# Antibody swaps against a Chloroflexota virulence factor domain-containing protein

A tryptophan on a β-strand stood out at this site, because the starting antibody Fv met both its side chain and its backbone. The target was a virulence factor domain-containing protein from a Chloroflexota bacterium, possibly just one domain of it. All structures and outcomes here were computed from predicted interfaces, not measured.

Target sequence: MTTYQMLTWHGIPTGVKAKDEHGEARQNLPIRFQAAVDAVATAVGHTETTAYLAGWQWSEPAERDGSAEEVARAVADELVAEYSPERIKALRHEIEQRLRVDADH

Starting Fv: VH: QVQLQQSGPGLVKPSQTLSLTCAISGDSIDSEDYSWNWIRQSPSRGLEWLGRIAFLFGQYNDYALSVKSRITINPDTSKNQFSLQLNSVTPEDTAVYYCARQTMSYTKYIDIWGQGTLVTVSS VL: DIQMTQSPSSLSASVGDRVTITCRASQTLSRRFAWYQQKPGKAPKLLIYAISKLYSGVPSRFSGSGSGTDFTLTISSLQPEDFATYYCQQSALYTTFGQGTKVEIK

Numbering runs sequentially along each chain, not by an antibody scheme. The tryptophan, target Trp58, formed backbone hydrogen bonds with heavy-chain Met104 and Tyr106 in CDR-H3, while CDR-H2 covered target Leu53 and Trp56. A script chose the swaps, and each mutant was compared with the parent sequence, the best design up to that point.

## Heavy-chain D33T and Y106D

With D33T in CDR-H1 and Y106D in CDR-H3, predicted affinity decreased sharply. Heavy-chain Asp33 had formed a salt bridge with target Lys17. Heavy-chain Tyr106 had lain along target Gln57, Trp58 and Ser59, with additional hydrogen bonds to Thr8 and Glu60. The mutant could not be placed reliably, and the loss of either the charge pair or the ring could have been responsible.

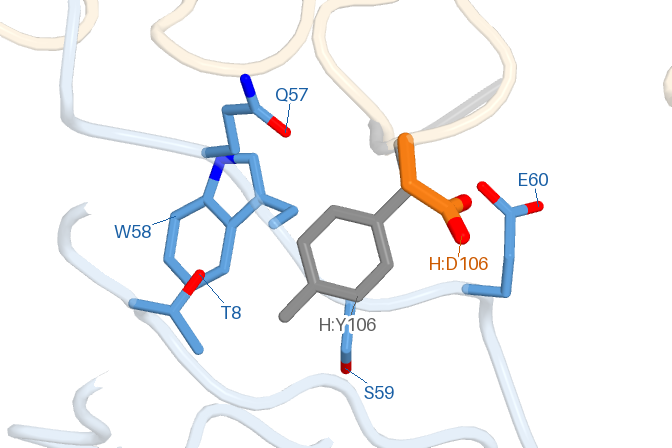
Heavy-chain Y106D overlaid on the parent pose beside target Thr8 and Gln57 to Glu60, with the old side chain gray, the new one orange and target residues blue. Dashes in these pictures mark polar contacts in a single prediction; only those that persist from model to model count as bonds in the text.

## Heavy-chain S105D

S105D made the modelled interaction much weaker. This CDR-H3 serine had hydrogen-bonded to target Glu60. Aspartate probably set one negative charge against another, although no dependable pose emerged to confirm it.

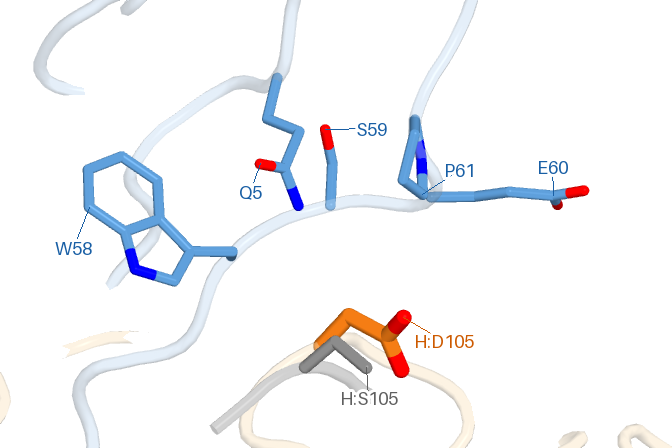
Heavy-chain S105D near target Trp58, Ser59, Glu60 and Pro61.

## Heavy-chain Y60N

The Y60N mutant was far less likely to bind, by the model. The CDR-H2 tyrosine had rested against Leu53 and Ala54 on a target helix. The complex became uncertain, perhaps because a small polar amide covered that nonpolar surface poorly.

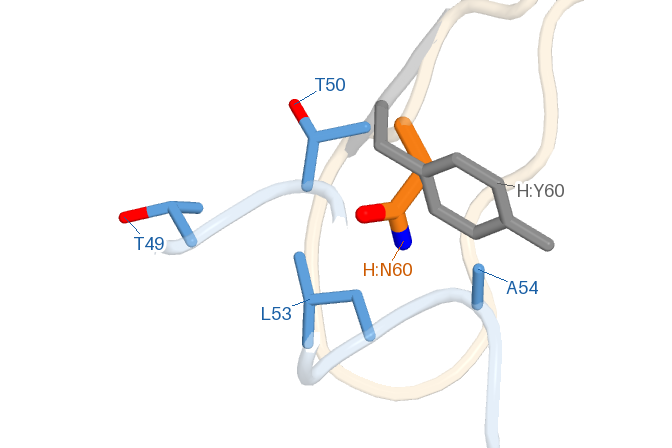
Heavy-chain Y60N superimposed on the parent pose, with target Thr49, Thr50, Leu53 and Ala54.

## Heavy-chain Y60K

Y60K was predicted to bind much more weakly. No clear arrangement replaced the tyrosine's contacts with target Leu53 and Ala54. Lysine offered length, but its flexible, charged end was probably a poor match for the patch.

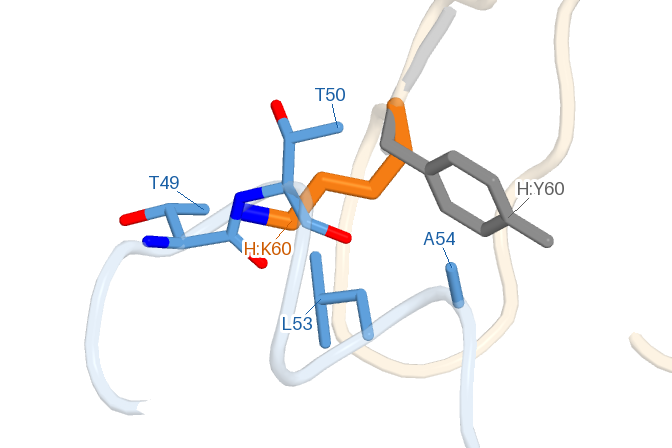
Heavy-chain Y60K laid onto the parent pose near target Leu53 and Ala54.

## Heavy-chain Y106L and light-chain R32L

Pairing heavy-chain Y106L with light-chain R32L greatly decreased predicted affinity. The swaps removed the ring lying along the target strand and a CDR-L1 hydrogen bond to target Gln57, leaving the pose unresolved. Leucine side chains cannot form hydrogen bonds, which may have mattered at either position.

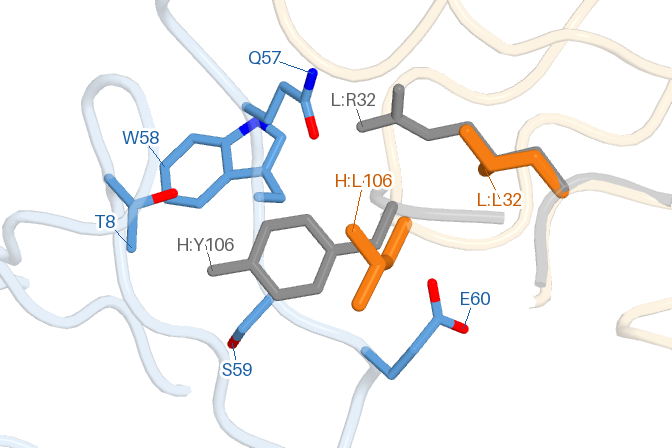
Heavy-chain Y106L and light-chain R32L on the parent pose, with target Thr8 and Gln57 to Glu60.

## Heavy-chain M104F

After M104F, the modelled interaction got far weaker. Heavy-chain Met104 had bonded to target Trp58 backbone to backbone, which phenylalanine could in principle also do. Yet no reliable complex was found, suggesting that a rigid ring disturbed the loop's fit.

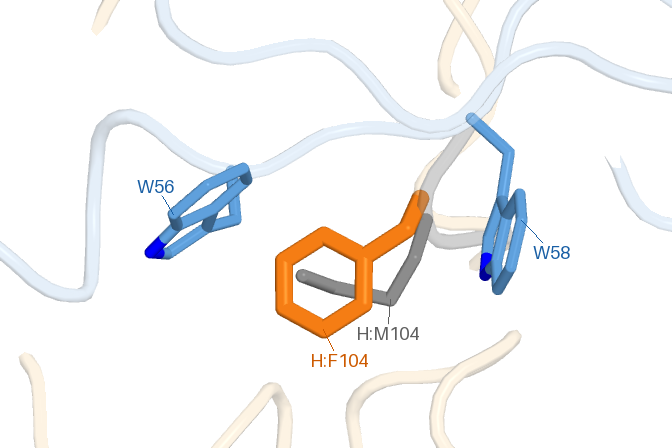
Heavy-chain M104F overlaid on the parent pose beside target Trp56 and Trp58.

## Heavy-chain E32S and L56D

Together, E32S and L56D left the Fv much less likely to bind, by the model. Heavy-chain Glu32 in CDR-H1 had contacted target Trp58 and formed a salt bridge with target Arg26. Heavy-chain Leu56 in CDR-H2 had nestled among target Leu7, Trp56, Gln57 and Trp58. The mutant had no settled pose. Burying a carboxylate in that largely hydrophobic cluster was a plausible cost, but L56D was not tested alone.

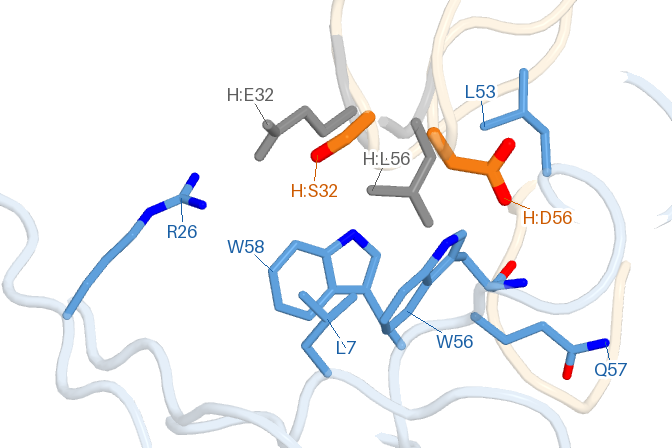
Heavy-chain E32S and L56D placed on the parent pose, with target Leu7, Arg26, Trp56 and Trp58.

## Heavy-chain L56M and S105K

L56M with S105K brought a large decrease in predicted affinity. The leucine's packing around target Trp56 and the serine's hydrogen bond to target Glu60 gave way to an uncertain complex. Lysine might have been expected to suit the glutamate, but it may have been too long, or methionine may have fitted badly.

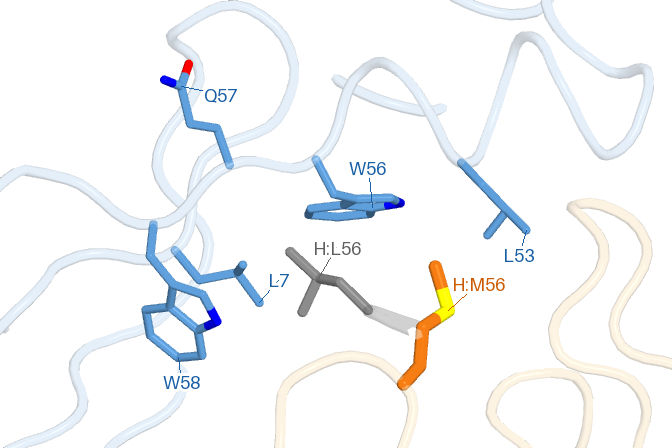
Heavy-chain L56M among target Leu7, Leu53, Trp56, Gln57 and Trp58.

## Heavy-chain L56K and Y106L

The mutant carrying L56K and Y106L was predicted to bind more weakly. It adopted a different pose: heavy-chain Lys56 left the tryptophans for target Leu53, and heavy-chain Leu106 met target Asp38, Thr47 and Tyr52. These contacts apparently did not make up for those lost along the strand.

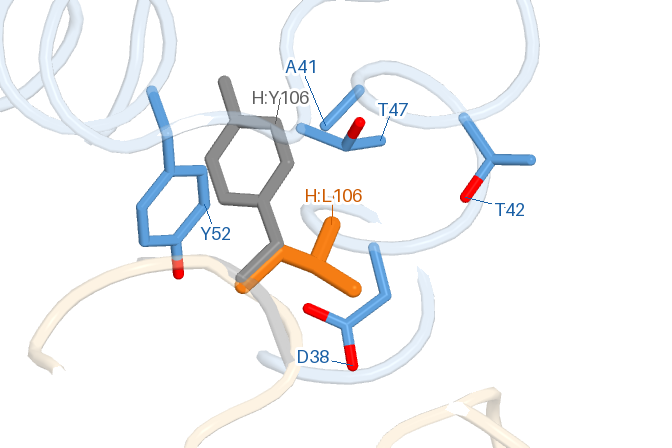
Heavy-chain Y106L near target Asp38, Thr47 and Tyr52, with the parent Fv laid onto the new pose.

## Heavy-chain N61R

N61R weakened the modelled interaction severely. This CDR-H2 asparagine had only grazed target Thr50, and the mutant could not be positioned with confidence. So slight a contact did not explain the loss.

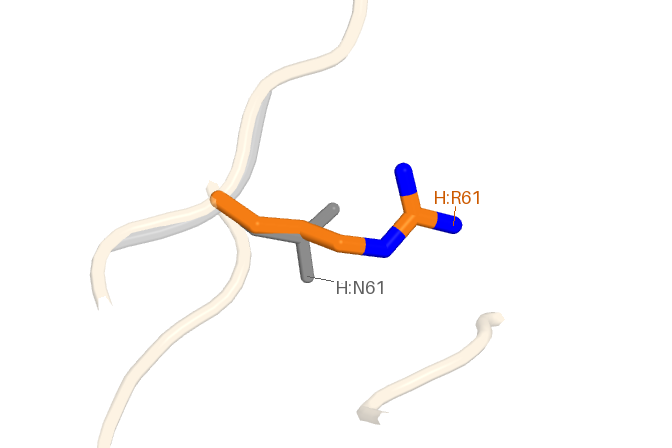
Heavy-chain N61R on the parent pose, with no target residue close enough to draw.

## Heavy-chain M104W and Y106W

With M104W and Y106W, the Fv was predicted to bind far more weakly. Both original residues had paired with the backbone of target Trp58, and no trustworthy pose remained. The bulky indoles may have kept CDR-H3 from the strand, though their effects could not be separated.

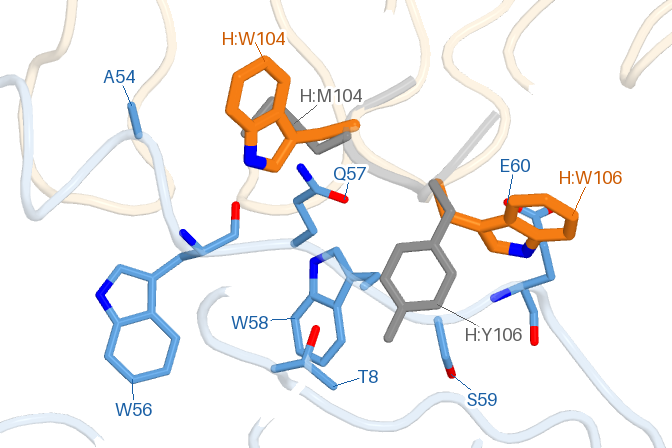
Heavy-chain M104W and Y106W superimposed on the parent pose along target Trp56 to Glu60.

## Light-chain Y94R

Y94R in CDR-L3 increased predicted affinity. Neither tyrosine nor arginine touched the target consistently at this stage, so the contacts left the gain unexplained. The swap was carried into the parent sequence.

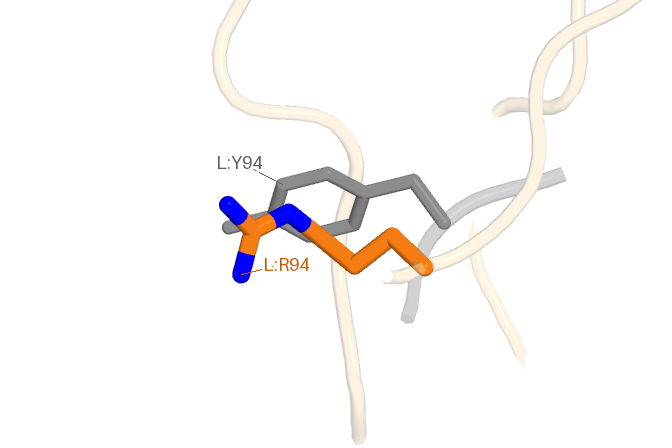
Light-chain Y94R, with no target residue near enough to show.

## Heavy-chain N61D

N61D made binding less likely, by the model. Aspartate brushed target Thr50 just as asparagine had. Since arginine had also fared poorly, heavy-chain Asn61 may have mattered more for the loop's shape than for direct contact.

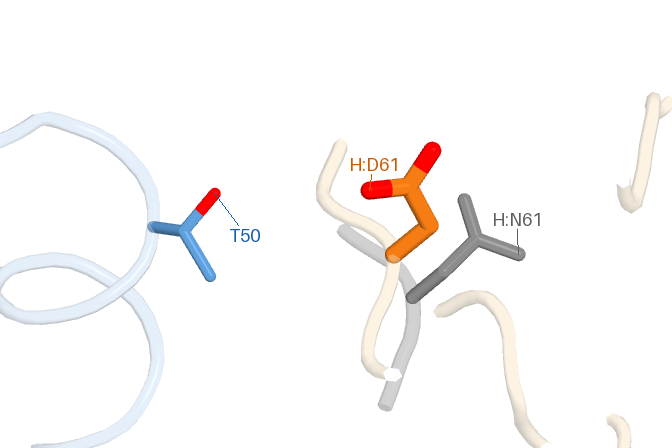
Heavy-chain N61D beside target Thr50.

## Heavy-chain E32S and L56I

With E32S and L56I, the modelled interaction got much stronger, and both joined the parent sequence. Heavy-chain Ser32 kept the backbone hydrogen bond to target Trp58 but gave up the packing there and the salt bridge to target Arg26. Heavy-chain Ile56 leaned only on target Trp56.

The pose shifted. Heavy-chain Asp33 took over target Arg26, while also nearing the like charge of target Glu24, and heavy-chain Phe57 reached target Leu7. Heavy-chain Ser105 and Thr107 lost hydrogen bonds to target Glu60, and heavy-chain Tyr60 left target Ala54. The gain may have come from this overall reseating. E32S had fared badly alongside L56D, which suggested that heavy-chain position 56 needed to stay hydrophobic, but neither swap could be credited alone.

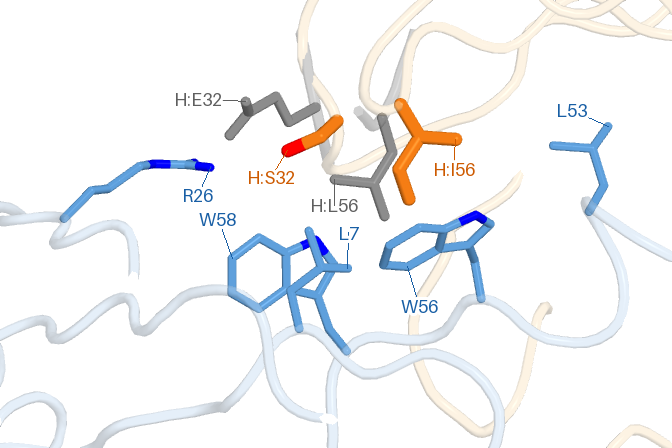
Heavy-chain E32S and L56I near target Leu7, Arg26, Trp56 and Trp58, with the parent Fv laid onto the new pose.

## Heavy-chain Y60L

Y60L left predicted affinity about the same and was not kept. In the shifted pose, tyrosine had covered target Thr49, Tyr52 and Leu53, and leucine retained Thr49 and Tyr52. Heavy-chain Phe57 lost target Leu7, while heavy-chain Lys108 traded a hydrogen bond to target Leu53's backbone for packing against Gln57. Nonpolar bulk seemed sufficient here, even without a ring.

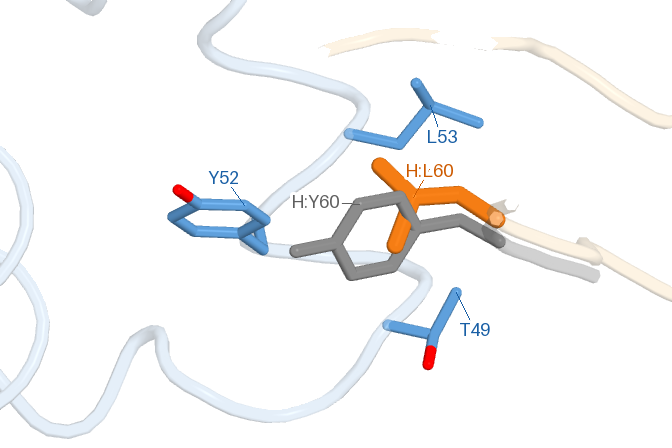
Heavy-chain Y60L with target Thr49, Tyr52 and Leu53.

## Light-chain R32D

The R32D mutant was predicted to bind much more weakly. Light-chain Arg32 had donated hydrogen bonds to target Gln57 and the backbone of target Ala54. Aspartate, shorter and unable to donate, probably could not replace them, and the pose became indeterminate. This agreed with the earlier mutant containing R32L.

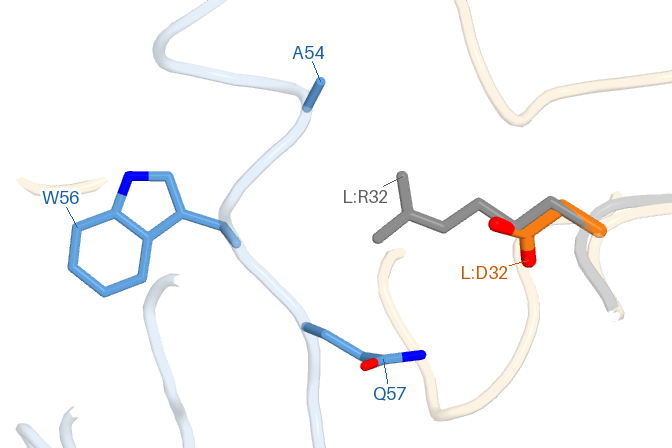
Light-chain R32D near target Ala54, Trp56 and Gln57.

## Heavy-chain G58R and Y60H

Combining G58R and Y60H gave an Fv predicted to bind more tightly, and both swaps were kept. Heavy-chain Gly58 had made no lasting contact, whereas arginine lay against target Tyr52, a pairing that can benefit from cation–π attraction. Heavy-chain His60 held target Tyr52 and Leu53 but not Thr49. Heavy-chain Met104 gained packing against target Leu53, as heavy-chain Lys108 lost its bond to that residue's backbone. Better coverage of the helix was a plausible cause, with each swap's share unknown.

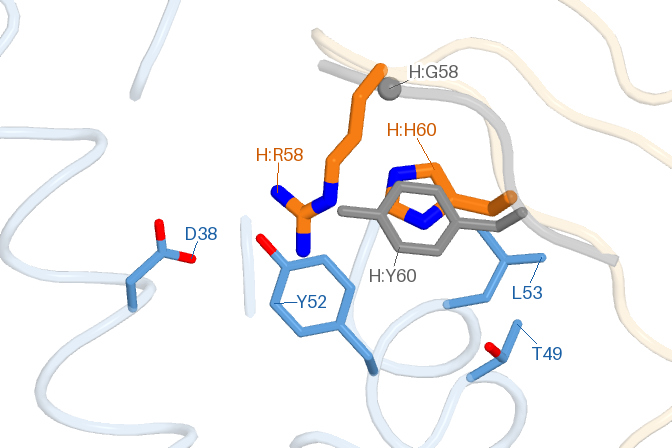
Heavy-chain G58R and Y60H with target Asp38, Thr49, Tyr52 and Leu53.

## Heavy-chain E32S, L56I, G58R and Y60H with light-chain Y94R

The best design overall carried these five swaps. It had a confidently modelled interface and was predicted to bind far more tightly than the starting Fv.

Final Fv: VH: QVQLQQSGPGLVKPSQTLSLTCAISGDSIDSSDYSWNWIRQSPSRGLEWLGRIAFIFRQHNDYALSVKSRITINPDTSKNQFSLQLNSVTPEDTAVYYCARQTMSYTKYIDIWGQGTLVTVSS VL: DIQMTQSPSSLSASVGDRVTITCRASQTLSRRFAWYQQKPGKAPKLLIYAISKLYSGVPSRFSGSGSGTDFTLTISSLQPEDFATYYCQQSALRTTFGQGTKVEIK

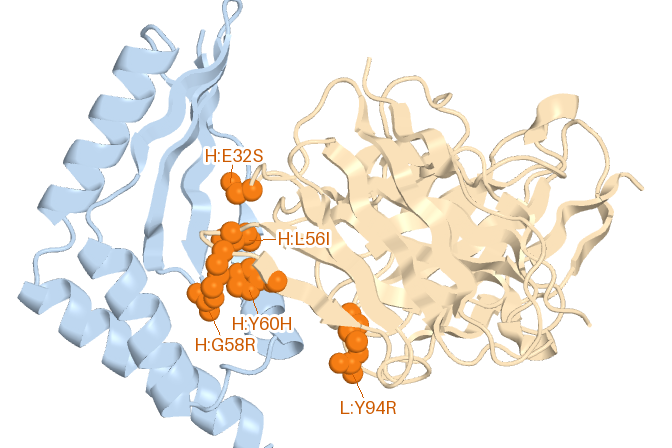
The whole final complex, with the target pale blue, the Fv pale orange and the changed side chains as orange spheres.

The predictions favored a binder that paired with the backbone of target Trp58 through heavy-chain Met104 and Tyr106. They also favored hydrophobic heavy-chain Ile56 and Phe57 over target Trp56, with the isoleucine accompanied by a small heavy-chain Ser32. Around target Tyr52 and Leu53, a ring or leucine served at heavy-chain position 60, and histidine together with heavy-chain Arg58 did best.

Polar partners completed the preferred interface. Heavy-chain Asp33 paired with target Lys17 and Arg26, light-chain Arg31 and Lys53 paired with target Glu60, and light-chain Arg32 bonded to target Ala54 and Gln57. In the final complex, light-chain Arg94 and heavy-chain Asp62 both hydrogen-bonded to target Thr50.

In the heavy chain, the predictions disfavored aspartate at 105, phenylalanine at 104, asparagine or lysine at 60, and either charge at 61. They also disfavored an acid in place of light-chain Arg32. Putting a charge at heavy-chain position 56 or replacing heavy-chain Tyr106 looked costly too, though that evidence came only from paired swaps.